Side-chain edits in a nanobody against a bacterial S24/S26 family peptidase domain

A protein surface that mixes hydrophobic side chains, charges and exposed backbone sets a binder an awkward problem: it must cover the nonpolar parts while compensating every polar group it takes away from water. The target here was a bacterial peptidase S24/S26A/S26B/S26C domain-containing protein, and the binder was a 121-residue nanobody. None of these binders was made or assayed; structures and binding effects alike were computed.

Target sequence: MSEGSCGNEPFALRVLGDSMSPEFEEGHIIIIDPDGRAVSGAYVLAQMNGEYIFRQLHIENDRYYLKPLNANYPTLEISGFSDIHGVIVQRAGRRRSERKHYD

Starting nanobody: QVQLVETGGGLVQPGGSLRLSCTASGFTLSYYRMHWVRQAPGKGLEWLSSISRGGGSTDYADSVKGRFTISRDNAKNTLYLQMNSLQPDDTAVYFCAREGTIVEVGWLLYWGQGTQVTVSS

The two are predicted to dock like this:
């Protein structure tokens, strides 16, 4: 077990589905930093209605939106930073060329 | 409660082999898909391989396909990675990871403390 006594250690998720295709494809491994800086344009893990979703954050006029990269999914409004559980800081895939760091 | 402990790392010469073990405690290994990942110094995470709950399906990153073999012994609650033809760029900390709770967009992974593998002449 990774020891996270503070609960703020980075964690990983294996991507399912295509809501953030083509940037994040099914099977990619992403690293989420719970202490990451959530700025407009960052990719974030959020919780809405008891379910986790993963989207691009868009902040406009003090309002917060979760945008999918796949147009077949809706943009959702959230209450603010309290709904964000972390910032995606890395992507890994089958090929080394699929490794990417996100600022 | 849930623990994964990796062992079997060490120093090996180029072309050599190592077998890593990952012992699970606090949960029944056979209920979960398992993964191996690694992280080289100063580099990002690299996913290596996965194996289905019963072991019937395996998958590999292109960089290790044909050289590494994932396997599991569910009776011993242990996951293995056989690594052959090791090269210096395989030097990294190797982690086993369990898939956990499904979320809408994927499965959350738990991982262990890691074991160091160093490939050097």

Residues were numbered sequentially along each chain, not by an antibody convention. Each candidate was built from, and compared with, the best design so far, called the template.

1. The L108->Y candidate, edited in the binder's CDR3 loop, was predicted to bind worse than the starting template. Tyrosine replaced a branched aliphatic side chain with a larger, hydroxyl-bearing ring. Neither version could be placed reliably on the target, so no particular contact accounted for the loss.

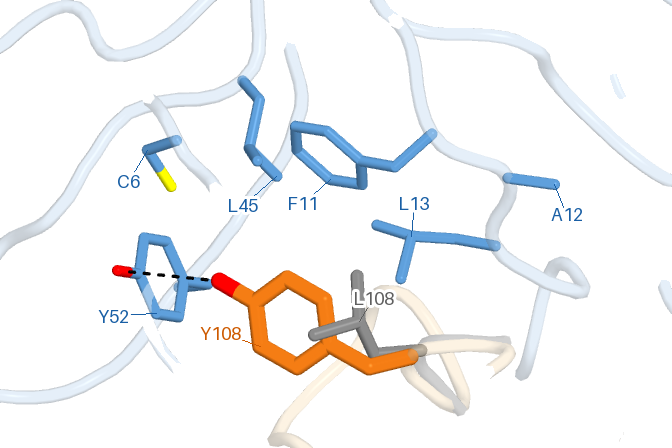
L108->Y, with the old side chain in gray, the new one in orange and target residues, including F11, A12 and L13, in blue. Each close-up shows one of several predicted models, with close polar atoms joined by dashes; the discussion ignores those that don't recur across predictions.

2. T101->G, also in CDR3, had no appreciable effect on predicted affinity. The edit removed a small, beta-branched polar side chain. The template's placement was uncertain and G101 made no lasting contact with the target, leaving little to compare. The starting design remained the template.

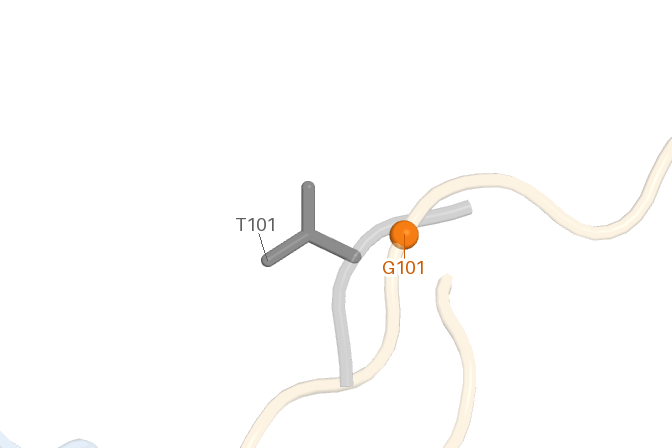
T101->G, with no target residue near enough to be drawn.

3. With W107->P, the binder was expected to hold the target less firmly. Proline cost CDR3 a large aromatic surface and a backbone NH, and restricted the loop's geometry. Any of these could have mattered, but both complexes were too uncertain to tell.

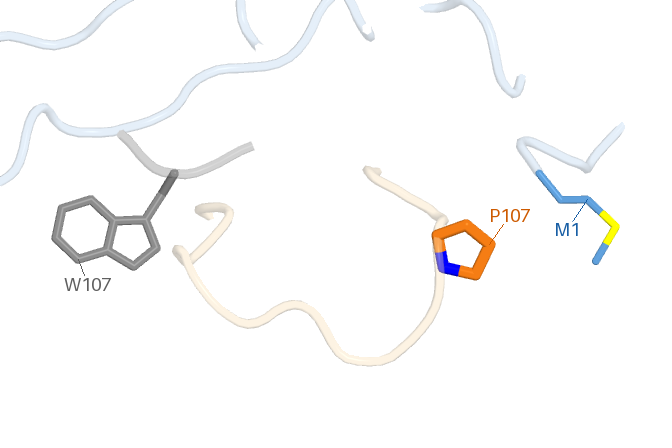
W107->P beside target M1, with the old binder superposed on the new pose.

4. Under G106->S, modelled affinity went down. Serine put a small polar group at a CDR3 position that had carried no side chain. Without a dependable binding geometry before or after, the cause stayed open, and the edit was dropped.

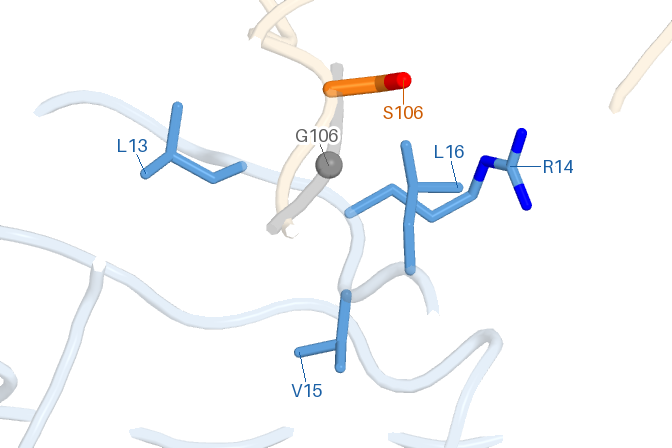
G106->S with target L13, R14, V15 and L16.

5. After V105->L, predicted binding was worse than the template's. This CDR3 edit preserved hydrophobicity but added a carbon and moved the branch point outward. That suggested side-chain shape mattered here, although neither model offered trustworthy contacts to support the idea.

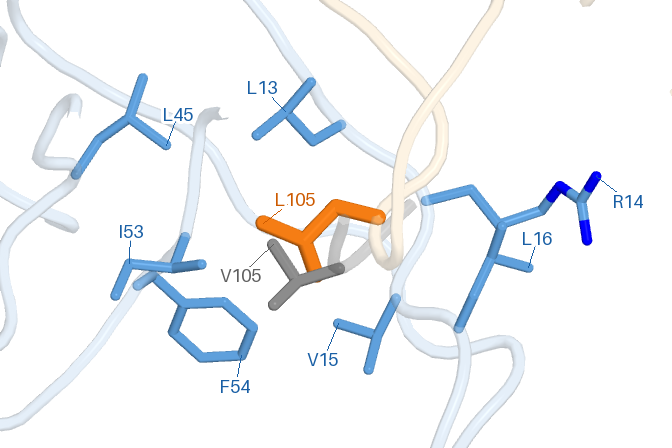
V105->L among target residues including L13, L45, I53 and F54.

6. For D59->W, the computed result was weaker binding. In CDR2, a short carboxylate gave way to a bulky indole, changing charge and size together. The nanobody's position was unresolved in both cases, so the contacts gave no explanation.

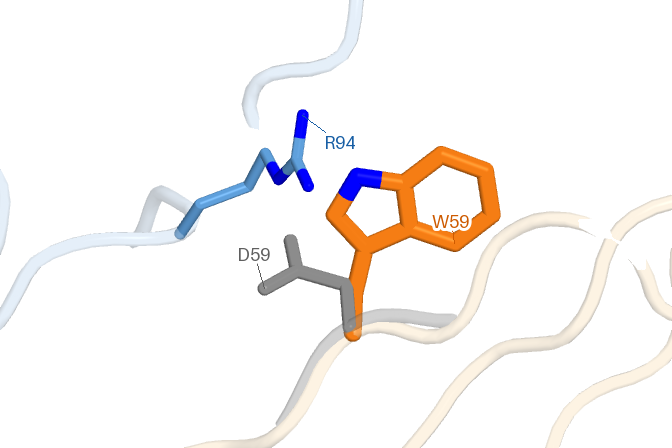
D59->W near target R94, with the old binder overlaid on the new pose.

7. The E104->V candidate was predicted to bind about as well as the template. It traded a CDR3 negative charge for a compact hydrophobic group. A tie between two poorly defined complexes said little about what this position preferred, and the glutamate stayed.

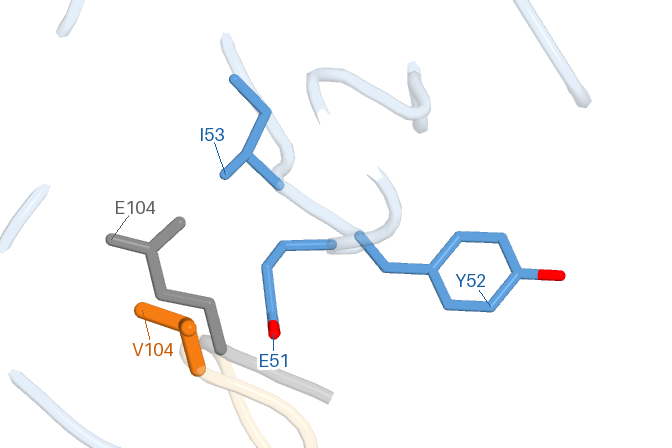
E104->V with target E51, Y52 and I53.

8. The expected effect of G106->K on affinity was detrimental. Lysine brought a long, positively charged side chain into CDR3. Its bulk or its charge may have been hard to accommodate, but neither binder had a reliable docking arrangement in which to check.

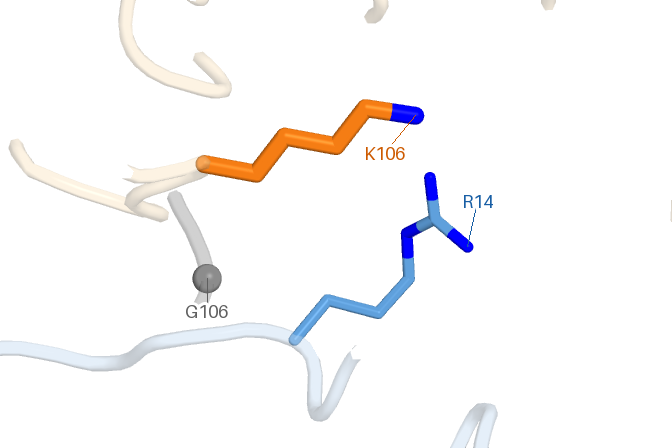
G106->K near target R14, with the old binder aligned to the new pose.

9. With L108->A, the modelled binder held the target less firmly. Trimming this CDR3 leucine to a methyl group removed most of its nonpolar surface. Since tyrosine had also lost ground, leucine's size and shape plausibly suited the position, though the placement was again uncertain.

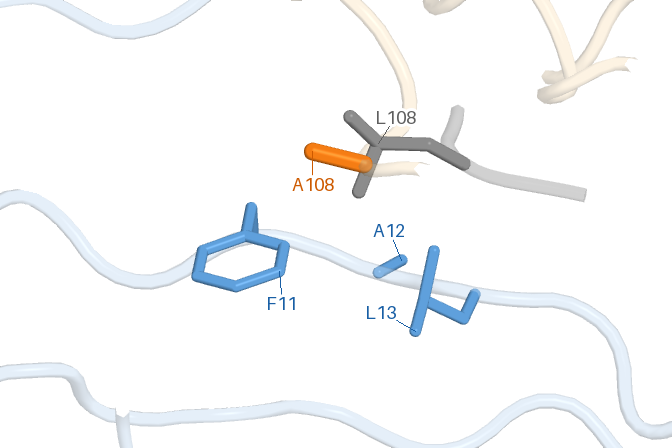
L108->A with target F11, A12 and L13.

10. Under L109->P, predicted affinity fell. Proline near the end of CDR3 may have constrained the backbone unfavorably, or the leucine side chain may have been missed. No credible interface was available for either version, and the template was still the starting design.

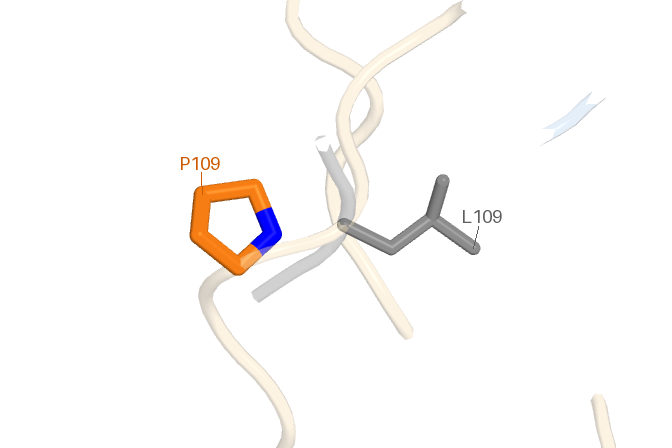
L109->P, with the old binder superposed on the new pose and no target residue within drawing range.

11. After I102->G, computed binding was better than the template's. The nanobody now took up a well-defined position on the target, with G102 in CDR3 only grazing target L16. So slight a contact could hardly explain the gain. More likely, removing a bulky, beta-branched side chain relieved crowding or let the loop adopt a shape that brought its other residues into register. This candidate became the template.

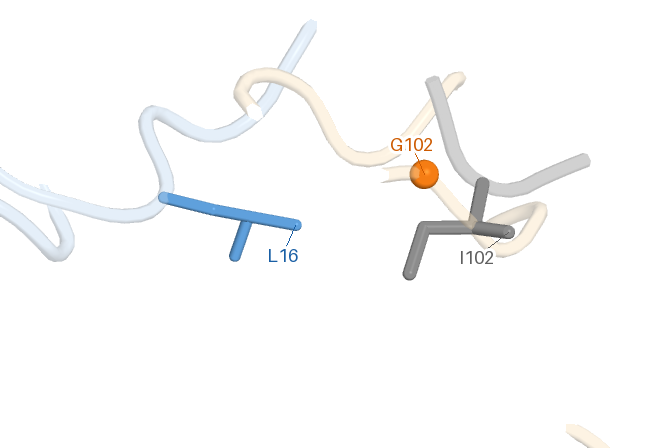
I102->G beside target L16.

12. For L108->Y on the new template, the computed result was much weaker binding. Binder L108 had formed a main-chain hydrogen bond with target A12 and nestled against A12 and L13, both in a strand. With tyrosine, the complex lost its well-defined arrangement. The ring probably could not fit where leucine had while keeping the two backbones paired.

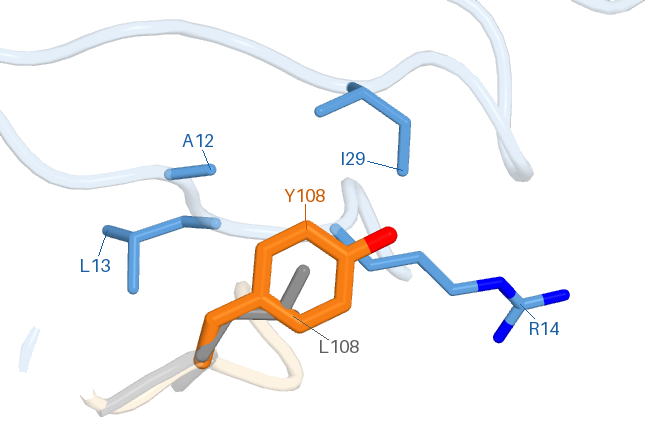
L108->Y with target A12, L13, R14 and I29.

13. The T101->G candidate, this time built alongside G102, was predicted to bind better. Neither threonine nor glycine at 101 kept up any contact with the target. Elsewhere, binder framework residue D62 came to rest against R96 in a target helix, while binder L45 lost its contact with target I31. The benefit therefore looked indirect, perhaps a more pliable loop letting the nanobody settle differently. The same edit had been neutral in the starting design, so its value depended on the neighboring residue. It was carried forward.

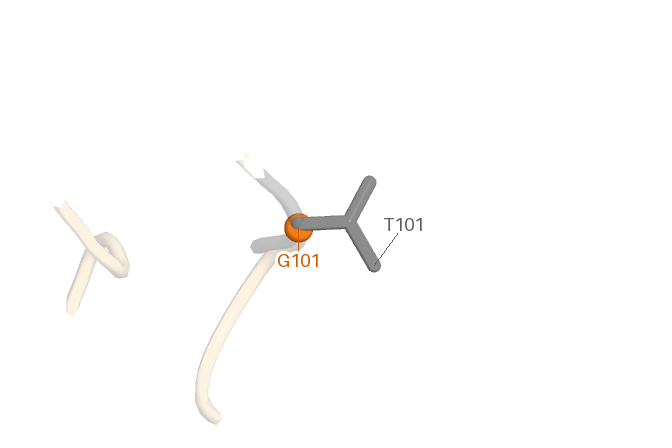
T101->G, with no target residue close enough to appear.

14. The predicted effect of V103->W was detrimental. This CDR3 valine had only brushed target L16 and E51, whereas tryptophan lay against E51 and no longer reached L16. Setting a large, mostly nonpolar ring beside an acidic residue may have returned too little for the cost of accommodating it. The template kept valine.

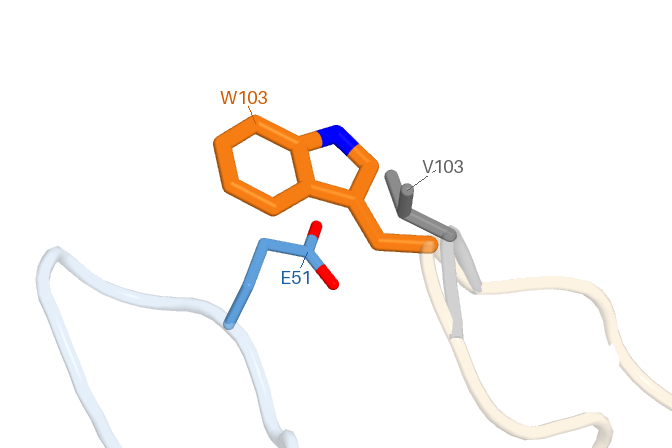
V103->W beside target E51.

15. With E104->D, the binder was expected to hold the target far less firmly. Binder E104 had hydrogen-bonded to target S19, paired its backbone with that of L16, leaned on I53 and formed a salt bridge with R55. Aspartate retained all of these, so the contacts alone did not explain the large loss. Being one methylene shorter, it may have reached the same partners only with poorer geometry or a strained loop.

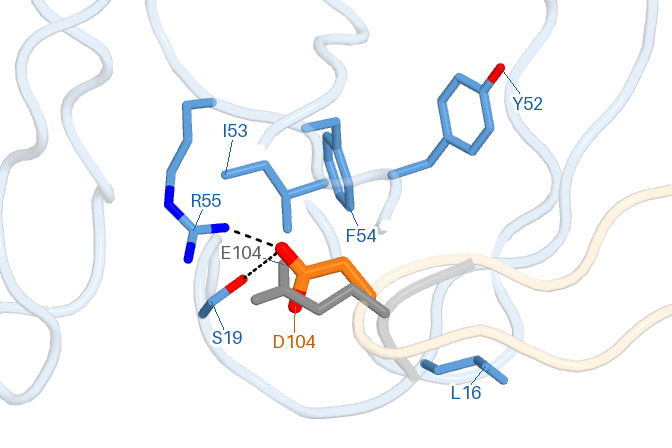
E104->D among target residues including L16, S19, I53 and R55.

16. Under E104->W, modelled affinity dropped sharply. Tryptophan still rested on target I53, but the salt bridge to R55 and the hydrogen bonds to S19 and the L16 backbone were gone. A new contact between binder framework L45 and target P10 did not make up the difference. Together with the aspartate result, this suggested that the template depended on both the charge and the reach of glutamate, a preference the poorly placed starting design had not shown with valine.

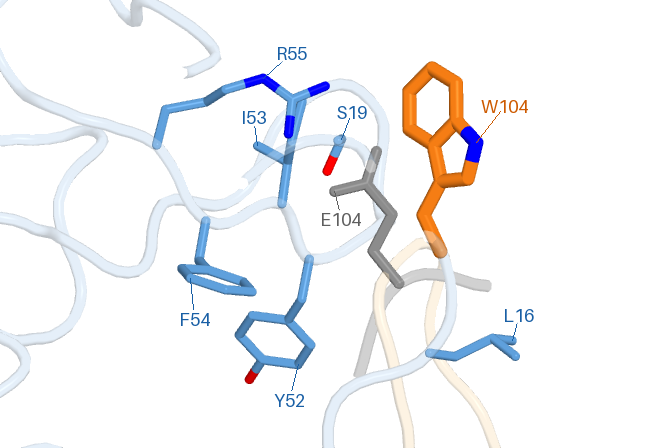
E104->W with target L16, S19 and Y52 through R55.

17. After G106->D, predicted binding was far worse than the template's. The main-chain hydrogen bond from binder 106 to target R14 survived, the new side chain met target L16, and binder framework W47 gained a contact with target A92. Added contact was evidently not enough. A likely cost was partly stripping water from a carboxylate against leucine, with no salt bridge to the nearby R14 in return.

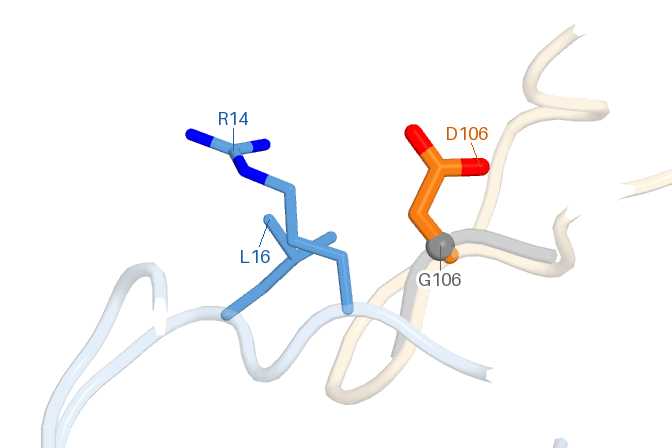
G106->D with target R14 and L16.

18. For G106->A, the computed result was tighter binding. Alanine kept the backbone hydrogen bond to target R14 and set its methyl group against target L16, a contact glycine had lacked. A small nonpolar group seemed to fill this space without the polarity of serine or the charge of aspartate and lysine, although serine and lysine had been tried only in the starting design. This candidate became the template.

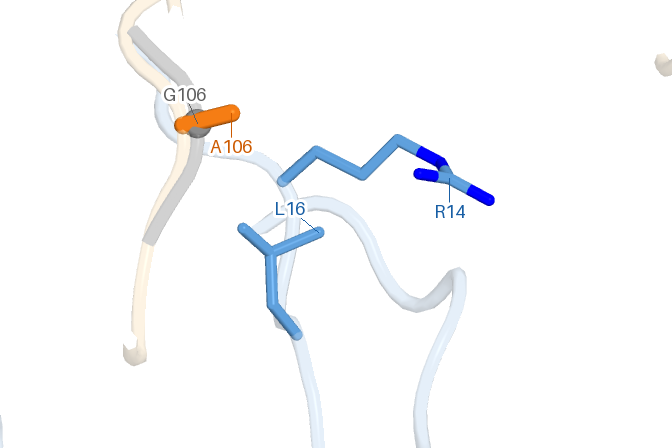
G106->A with target R14 and L16.

19. The A106->L candidate was predicted to bind worse. Leucine preserved the backbone bond to target R14 and the contact with L16, and also pressed against R14 itself. The space probably suited a methyl group better than a branched chain, which may have crowded the arginine. Alanine was retained.

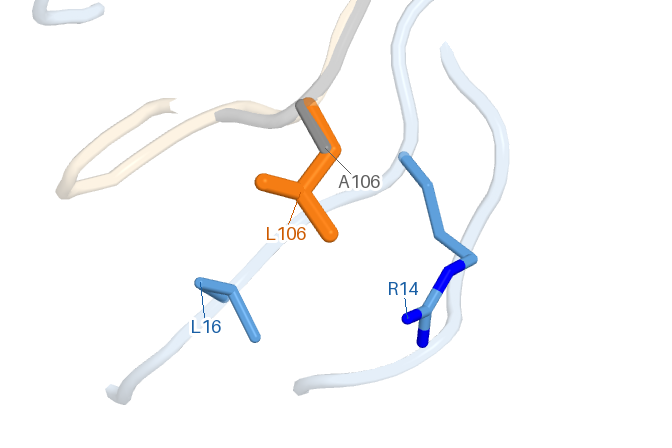
A106->L with target R14 and L16.

The best design overall was candidate 18, which carried T101->G/I102->G/G106->A. It was predicted to bind far better than the start, through a well-defined interface.

Final nanobody: QVQLVETGGGLVQPGGSLRLSCTASGFTLSYYRMHWVRQAPGKGLEWLSSISRGGGSTDYADSVKGRFTISRDNAKNTLYLQMNSLQPDDTAVYFCAREGGGVEVAWLLYWGQGTQVTVSS

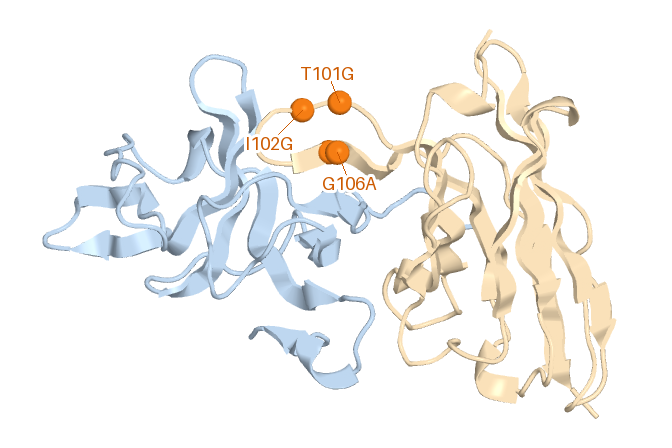
The whole final complex, with the target in pale blue, the binder in pale orange and the side chains that differ from the start as orange spheres.

For this target, the predictions favored a CDR3 that ran along the stretch from target A12 to L16, with backbone hydrogen bonds from binder L108 to A12, A106 to R14 and E104 to L16. Each of these binder positions had its own side-chain preference: leucine at 108 against target A12 and L13, a small nonpolar alanine at 106 against L16, and glutamate at 104 to reach S19 and R55. Between them, binder V105 and W107 covered a hydrophobic patch formed by target F11, L13, L45, Y52 and F54. Glycines at 101 and 102 were favored despite making little or no contact, presumably because they let the loop lie properly.

Other contacts surrounded this core, though no edit tested them. Binder E99 formed a salt bridge with target R14, which also lay against the like-charged binder R33. In the framework, binder L45 and W47 met target F11 and I29 respectively, binder D62 touched target R96 and paired with R99, and binder K65 hydrogen-bonded to the backbone of target R94.

The predictions argued against shortening E104 or making it a bulky aromatic, against polar, charged or large side chains at 106, and against tyrosine or alanine at 108. They also disfavored tryptophan at 103 and, on the less certain evidence of the starting design, tryptophan at 59, leucine at 105 and proline at 107 or 109. On the whole, they favored an unhindered loop with closely fitted side chains over one that simply touched more of the target.